# Fitting a helical minibinder to a phage protein

The target is a phage protein, or possibly one domain of it. Its binding site is mostly helical, with broad hydrophobic stretches among polar and charged side chains.

Target sequence: MTIAIQEKEYKVRQIHGGDLFSVVRILKKSKFKVDINLLKDLMMGVRNKEGATQADVLAAQETFGYDIIMKFIFGLEEAEQEFFEFVAGLLVHEDENGKKTSPDWETIRTLNLEELVKLFTAIKDSEVGLVKLFSNAVNLMK

The binder is an 80-residue miniprotein with four helices.

Starting binder sequence: MSPFKIFIEIIKIFFSDKKTQKILKKSLKSIISIVDISEETRYFLDILIEEPKSPLTYFILFVIFLQLLVEKIEERRKRR

A model of the two together, with the target as the first chain:
Amino acid sequence: MTIAIQEKEYKVRQIHGGDLFSVVRILKKSKFKVDINLLKDLMMGVRNKEGATQADVLAAQETFGYDIIMKFIFGLEEAEQEFFEFVAGLLVHEDENGKKTSPDWETIRTLNLEELVKLFTAIKDSEVGLVKLFSNAVNLMK
Amino acid sequence: MSPFKIFIEIIKIFFSDKKTQKILKKSLKSIISIVDISEETRYFLDILIEEPKSPLTYFILFVIFLQLLVEKIEERRKRR
């Protein structure tokens, strides 16, 4: 499966151990944190309210989700290069001599919406096991 | 196009995927079993894992998973 970016075709590579450290670095630099106790109080408050519907629970979840997205975007501005370097590093072009290269992080940063949707759809459709890698990391921490 | 809207579309691409949802739930259940959190917090997270209503809910779960993972990694490094 390949993606064309600026006339080069790239494949999505498999996750390796170094990718965990990249994710940790991005999160630490962004200083982003979820207040889990606040989330608990808000969600349980809605859920326990007499007459609450499933639509009320959905609305509460989505409202909090939008707030988290805003805060995450704000945090990512502090780690913009690291984030795009990570995404770029998932893409590998192999030339006729077997040399492997990735796009520049700035190339990924400048893609339009259509190109970004195609890119992240390809990453989603690949066998990139990012969440599986984190699950394995949890098992090692037991 | 605003960065907010772009990011929402990317989140929907990833967190509407059933395979991703399944692995995330499993991973989050694993991490909450080993972290130092109150029983009230653990109970709440179990409810949220079992009743997500939206791709945005899975994004929330993902961010919580990463946060707990980072906290556990840092805890392990201090014990050495």

All structures and outcomes here come from computation, not from experiment. Each trial makes a pair of swaps in the parent, the best binder so far, and they are carried forward only if the result comes out ahead.

## F4G + P52M

What happens if glycine replaces a phenylalanine in helix 1 and methionine replaces a loop proline? The design comes out far behind in the prediction. Binder F4 lies against target Y66, I69, M70 and I73, whereas glycine only grazes I73. Binder M52 adds contact with target M43 and Q61, but that probably cannot repay an emptied hydrophobic patch and a looser loop.

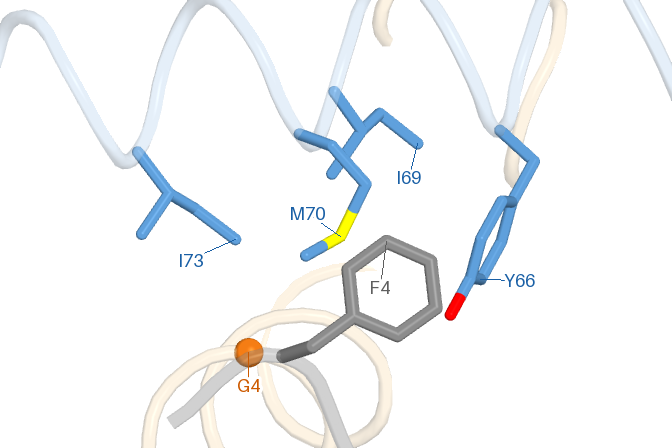
F4G beside target Y66, I69, M70 and I73, with the old side chain gray, the new one orange and target residues blue. Only one of the repeated predictions is pictured each time, with dashes for its possible hydrogen bonds; the text follows the consensus of the predictions, so the two can differ.

## S30N + T57I

How does the binder take asparagine in helix 2 and isoleucine in helix 4? The pair is predicted to weaken binding. Binder position 30 hardly meets the target either way. Isoleucine at binder 57 still rests on target Q61, but lacks the hydroxyl through which threonine hydrogen-bonds to it, the likelier cause.

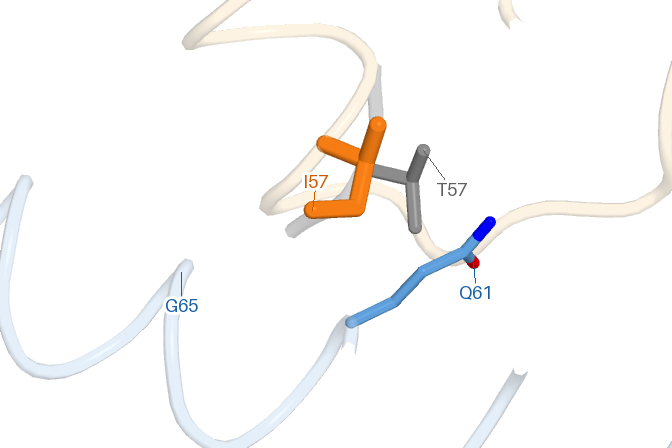
T57I with target Q61 and G65.

## F62W + K72S

What about a larger ring and a shorter polar side chain, both in helix 4? This version falls behind in the prediction. Binder 62 still meets target F134, and binder 72 still meets target M141, so the contacts offer no clear explanation.

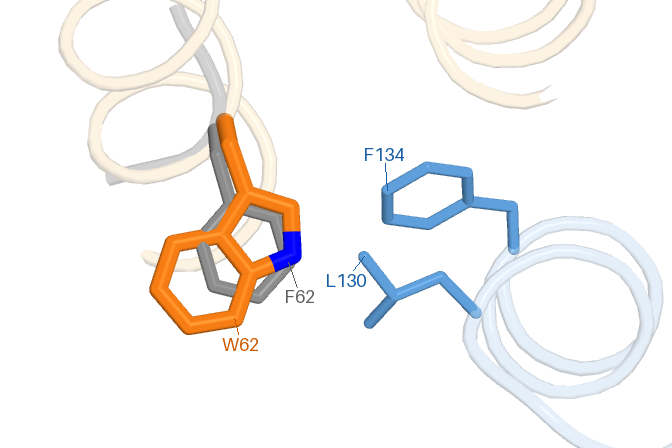
F62W with target L130 and F134.

## E51K + I73F

Suppose a loop charge is reversed and helix 4 gains a phenylalanine? Predicted binding weakens sharply. Binder E51 forms a salt bridge with target R47 and a backbone hydrogen bond with target Q61; lysine keeps neither, and would tend to repel the arginine. Binder F73 extends from target M141 to F21 and V24, apparently too little compensation.

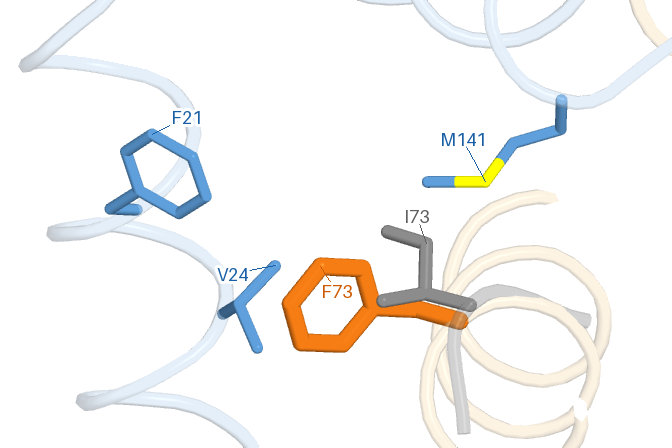
I73F with target F21, V24 and M141.

## Q67Y + R76W

What if two polar residues in helix 4 become aromatic? The swaps are predicted to diminish binding greatly. Tyrosine at binder 67 stays against target K33 and V34 but loses glutamine's hydrogen bond to the V34 backbone. Binder R76 bonds to the backbone of target M141 and K142, while tryptophan finds no lasting partner. Exposed backbone here seems to want flexible polar side chains.

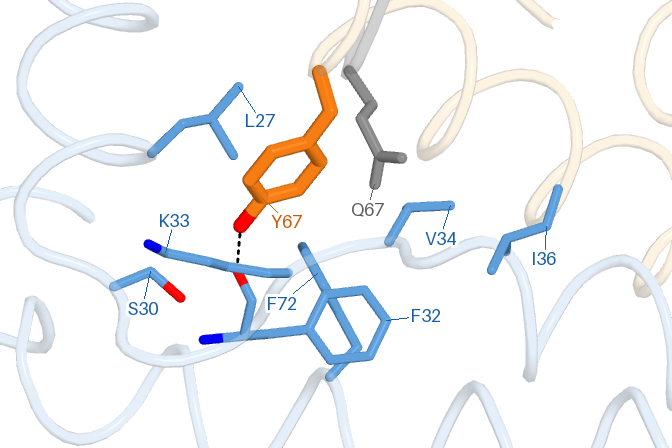
Q67Y with target L27, F32, K33, V34, I36 and F72.

## D17Y + L68A

Does it matter if a loop aspartate becomes tyrosine and a helix 4 leucine becomes alanine? The design comes out about level in the prediction, and the parent stays. Tyrosine leans on target K124 as aspartate does, and binder 68 only skims the target in either form. Both positions appear fairly tolerant.

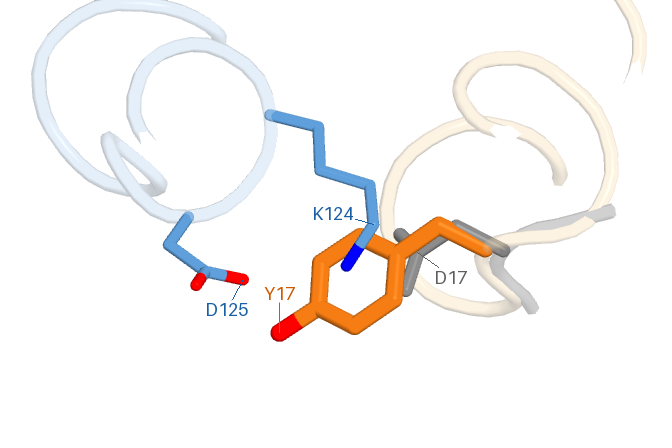
D17Y with target K124 and D125.

## E40M + K53N

What follows from removing a charge in helix 3 and another in the loop after it? Binding is predicted to weaken. Methionine at binder 40 gives up the salt bridge to target K40. Binder K53 stretches along target V57, L58 and Q61 and hydrogen-bonds to Q54 and Q61, whereas the shorter asparagine holds none of them. Either loss could account for the decline.

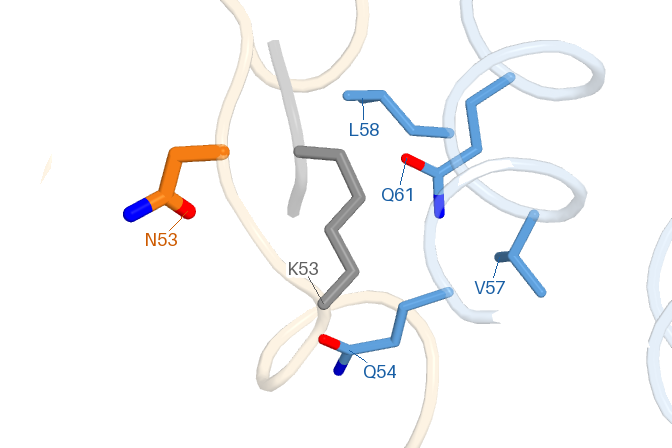
K53N with target Q54, V57, L58 and Q61.

## I64L + L66I

Can leucine and isoleucine trade places in helix 4? The exchange comes out behind in the prediction. Binder 64 keeps target I36 but loses V34, and binder 66 keeps target L27 but loses V23. These side chains differ only in branching, so shape probably matters, though the trial cannot say at which position.

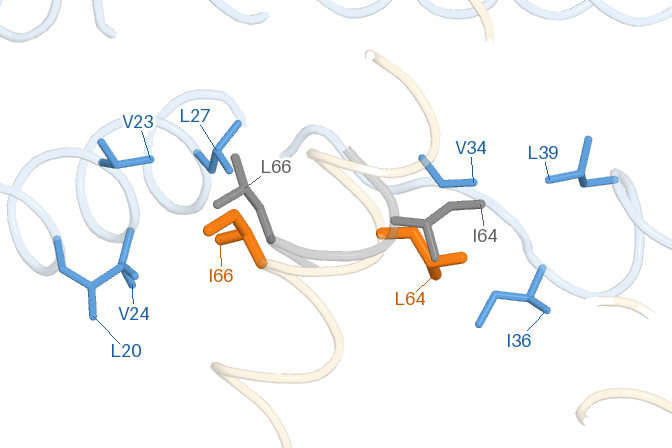
L66I and I64L with target L20, V23, V24, L27, V34, I36 and L39.

## F14W + F44W

How do tryptophans compare with phenylalanines in helices 1 and 3? They are predicted to weaken binding severely. Binder W14 retains target F120, I123 and K124, adding E127 and a hydrogen bond to the F120 backbone. But where binder F44 nestles among target L39, K40, M43 and M44, tryptophan keeps only K40. That pocket may not accommodate the larger ring.

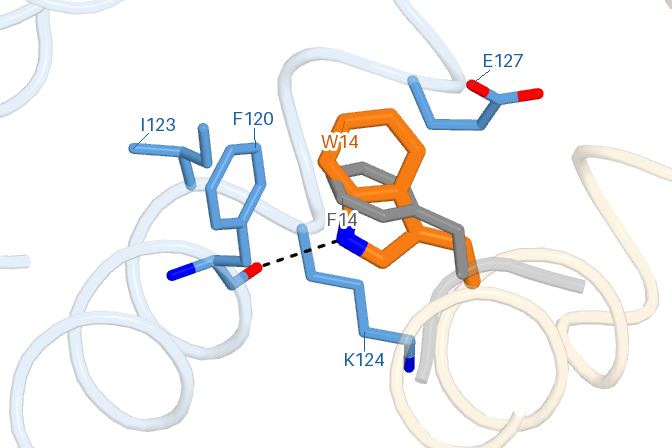
F14W with target F120, I123, K124 and E127.

## L45F + I60F

What do new phenylalanines in helices 3 and 4 bring? The prediction puts this design behind. Binder F45 makes fuller contact with target I36, while binder 60 shifts from target F64 and G65 to L39 and I68. Nearby, binder V63 loses target V34 and binder I64 loses target I36, suggesting that the added bulk displaces existing packing.

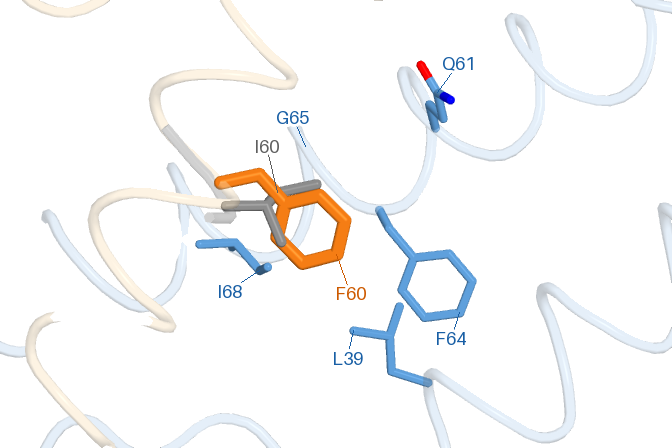
I60F with target L39, Q61, F64, G65 and I68.

## L45V + E51P

What if helix 3 takes a valine and the following loop a proline? Predicted binding diminishes steeply. Binder 45 has only a faint contact with target I36 to lose. Proline at binder 51 forfeits the links to target R47 and Q61, and binder S54 loses its hydrogen bond to target E62. Disruption of the loop seems the main cost.

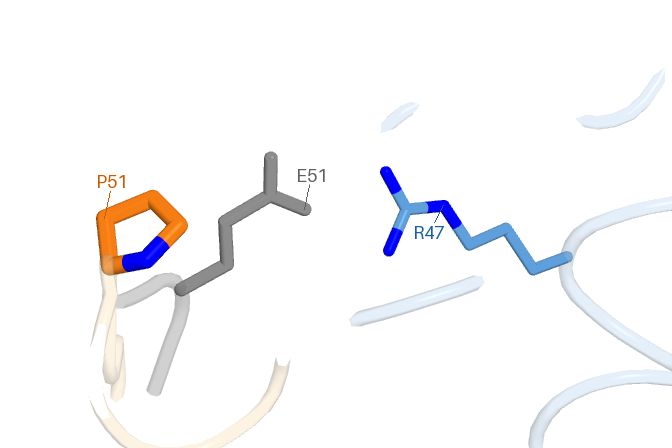
E51P with target R47.

## I13K + K72R

Where do lysine in helix 1 and arginine in helix 4 leave us? They are predicted to strengthen binding, and this design becomes the parent. The contacts do not readily show why. Binder 13 goes from resting on target V117 and K124 to merely brushing K124, and binder 72 stays on target M141. Binder I60 and V63 pick up target I68, but other packing is lost, and neither swap can be credited alone.

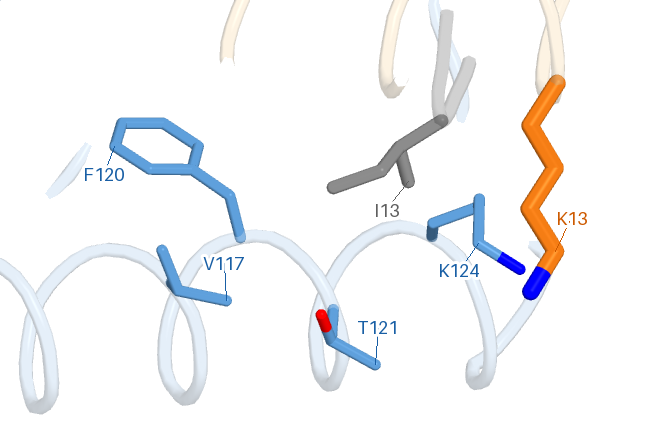
I13K with target V117, F120, T121 and K124.

## L68R + R72Q

Suppose helix 4 carries its arginine one turn earlier, with glutamine in the vacated place? The result comes out behind the new parent in the prediction. Binder R68 and Q72 both touch target M141, while binder F59 loses target F72. Since serine at 72 also accompanies a decline, a long basic side chain may suit this spot near the target's C-terminus.

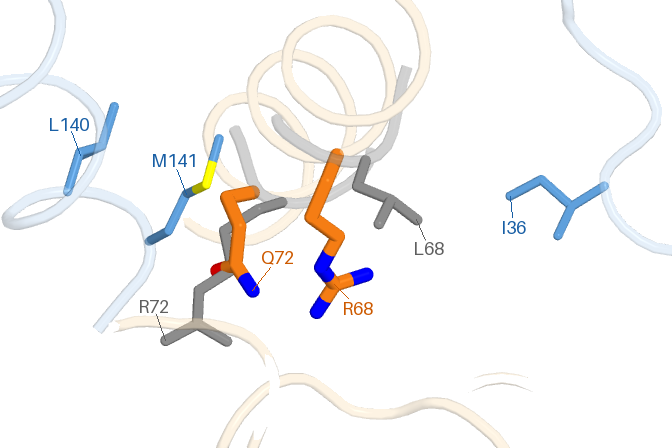
R72Q and L68R with target I36, L140 and M141.

## E51Q + S54Y

How does the loop before helix 4 respond to glutamine and tyrosine? Binding is predicted to weaken greatly. Glutamine has nearly the shape of binder E51 but no charge; it loses target R47 and hardly reaches Q61. Tyrosine at binder 54 trades the hydrogen bond with target E62 for contact with L58. Every replacement of E51 has now accompanied a large decline, which points to its salt bridge, although each has a second swap alongside.

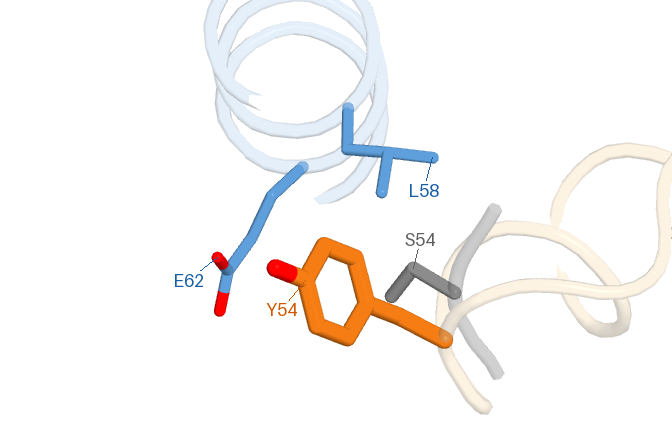
S54Y with target L58 and E62.

## L56H + V70D

What happens when two hydrophobic residues in helix 4 turn polar? The pair is predicted to diminish binding. Binder 56 moves from target E62 and Y66 to G65 and I69. Binder D70 gains a salt bridge with target K28, but loses L27 and sets a charge against V24. Shedding water from polar groups in these oily surroundings probably costs more than the bridge returns.

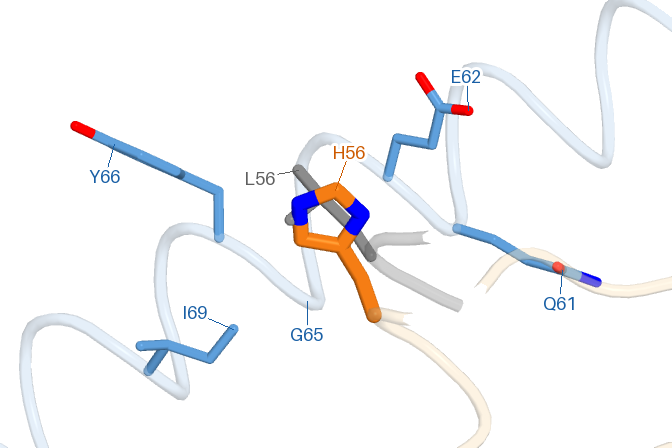
L56H with target Q61, E62, G65, Y66 and I69.

## I6F + F65Y

What comes of a new ring in helix 1 and a new hydroxyl in helix 4? Predicted binding is essentially unchanged, so neither swap is kept. Binder F6 spreads from target L113 onto L116 and V117. Binder Y65 holds target F134 and V138 and adds a hydrogen bond to the F134 backbone. Extra contacts need not mean a better design, and some packing on target I68 and I69 slips away.

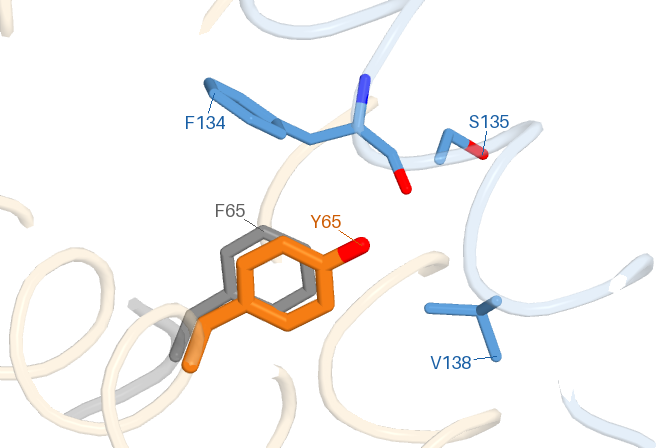
F65Y with target F134, S135 and V138.

## I11V + F44Y

And if helix 1 loses one carbon while helix 3 gains a hydroxyl? This design comes out far behind in the prediction. Valine at binder 11 still reaches target I69. Tyrosine at binder 44 keeps target K40, M43 and M44 but loses L39. Taken with the tryptophan trial, this suggests a pocket that suits phenylalanine and resists a larger, more polar ring.

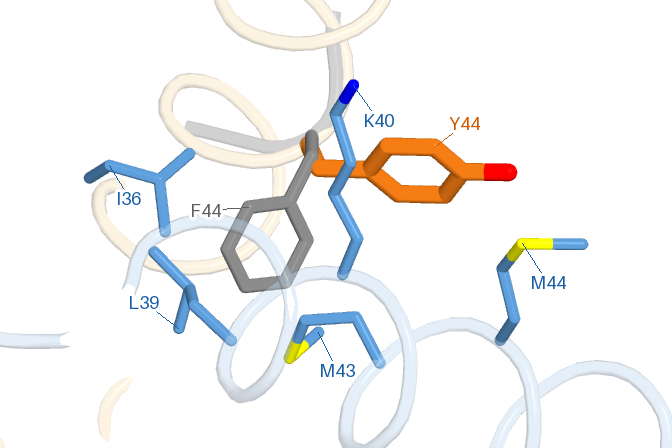
F44Y with target I36, L39, K40, M43 and M44.

## L48R + F59I

How do arginine in helix 3 and isoleucine in helix 4 fare? A large weakening of binding is predicted. Binder L48 sits against target Q61, which arginine scarcely touches. Binder F59 spans target I68, I69 and F72, while isoleucine reaches only I69. An underfilled hydrophobic patch is a plausible cause, and the new charge near target R47 may contribute.

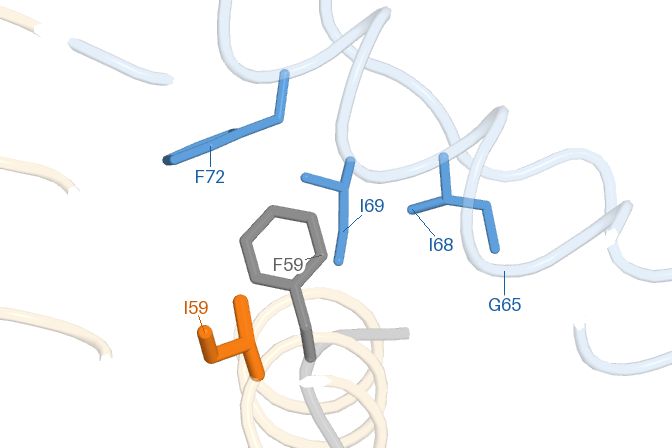
F59I with target G65, I68, I69 and F72.

## F7G + I64L

What if a helix 1 phenylalanine becomes glycine while leucine is tried again in helix 4? The combination is predicted to boost binding, and both swaps are kept. Binder 7 gives up target I69 and most contact with I73, yet binder I10 gains target L116 and F120, perhaps because helix 1 can resettle. Binder 64 adds target V34 to I36. The same leucine loses V34 in the earlier design that falls behind, so its value seems to depend on context.

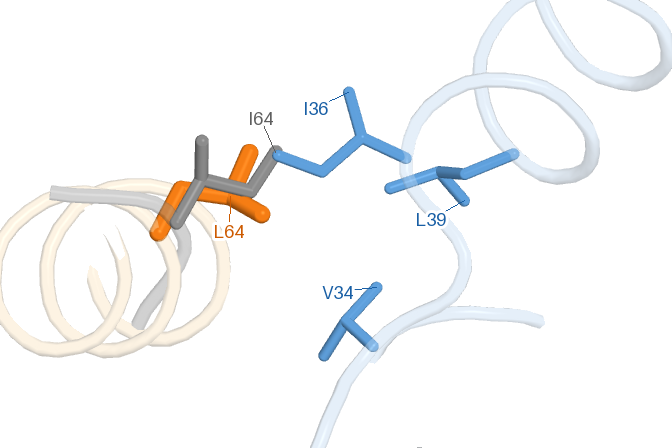
I64L with target V34, I36 and L39.

## The resulting design

The best design overall carries F7G + I13K + I64L + K72R. It comes out ahead of the start in the prediction, and its interface is modelled with confidence.

Final binder sequence: MSPFKIGIEIIKKFFSDKKTQKILKKSLKSIISIVDISEETRYFLDILIEEPKSPLTYFILFVLFLQLLVERIEERRKRR

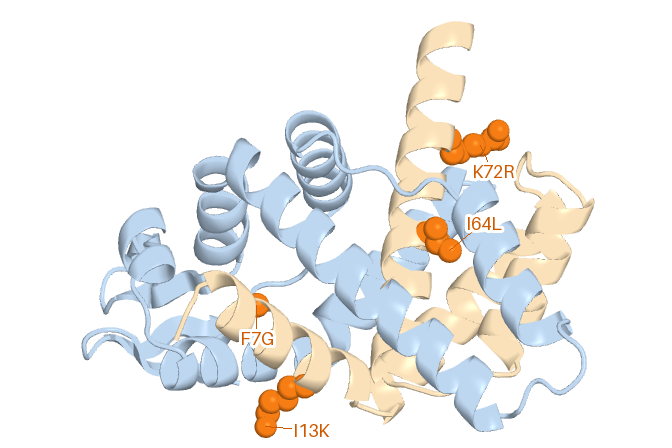
The final complex, with the target pale blue, the binder pale orange and side chains that differ from the start as orange spheres.

## What this target wants

The predictions favor closely fitted hydrophobic side chains, though paired swaps make each preference an inference. They favor phenylalanine at binder 4, 44 and 59, facing the target surfaces around M70, M43 and I69 respectively. Aliphatic residues at binder 56, 60, 64, 66 and 70 fill out the helix 4 face.

Around that core, they favor specific polar partners. Binder E51 pairs with target R47, binder K53 and T57 engage target Q61, and binder S54 bonds to target E62. Binder Q67 meets the target backbone at V34, and arginines at binder 72 and 76 meet it near the C-terminus.

The predictions argue against neutralizing or reversing the charge at binder 51, enlarging the ring at 44, shrinking those at 4 and 59, or trading backbone hydrogen bonds for aromatic bulk. Binder 6, 7, 13 and 17 look more forgiving. Elsewhere, a new contact is seldom predicted to repay the loss of a well-fitted one.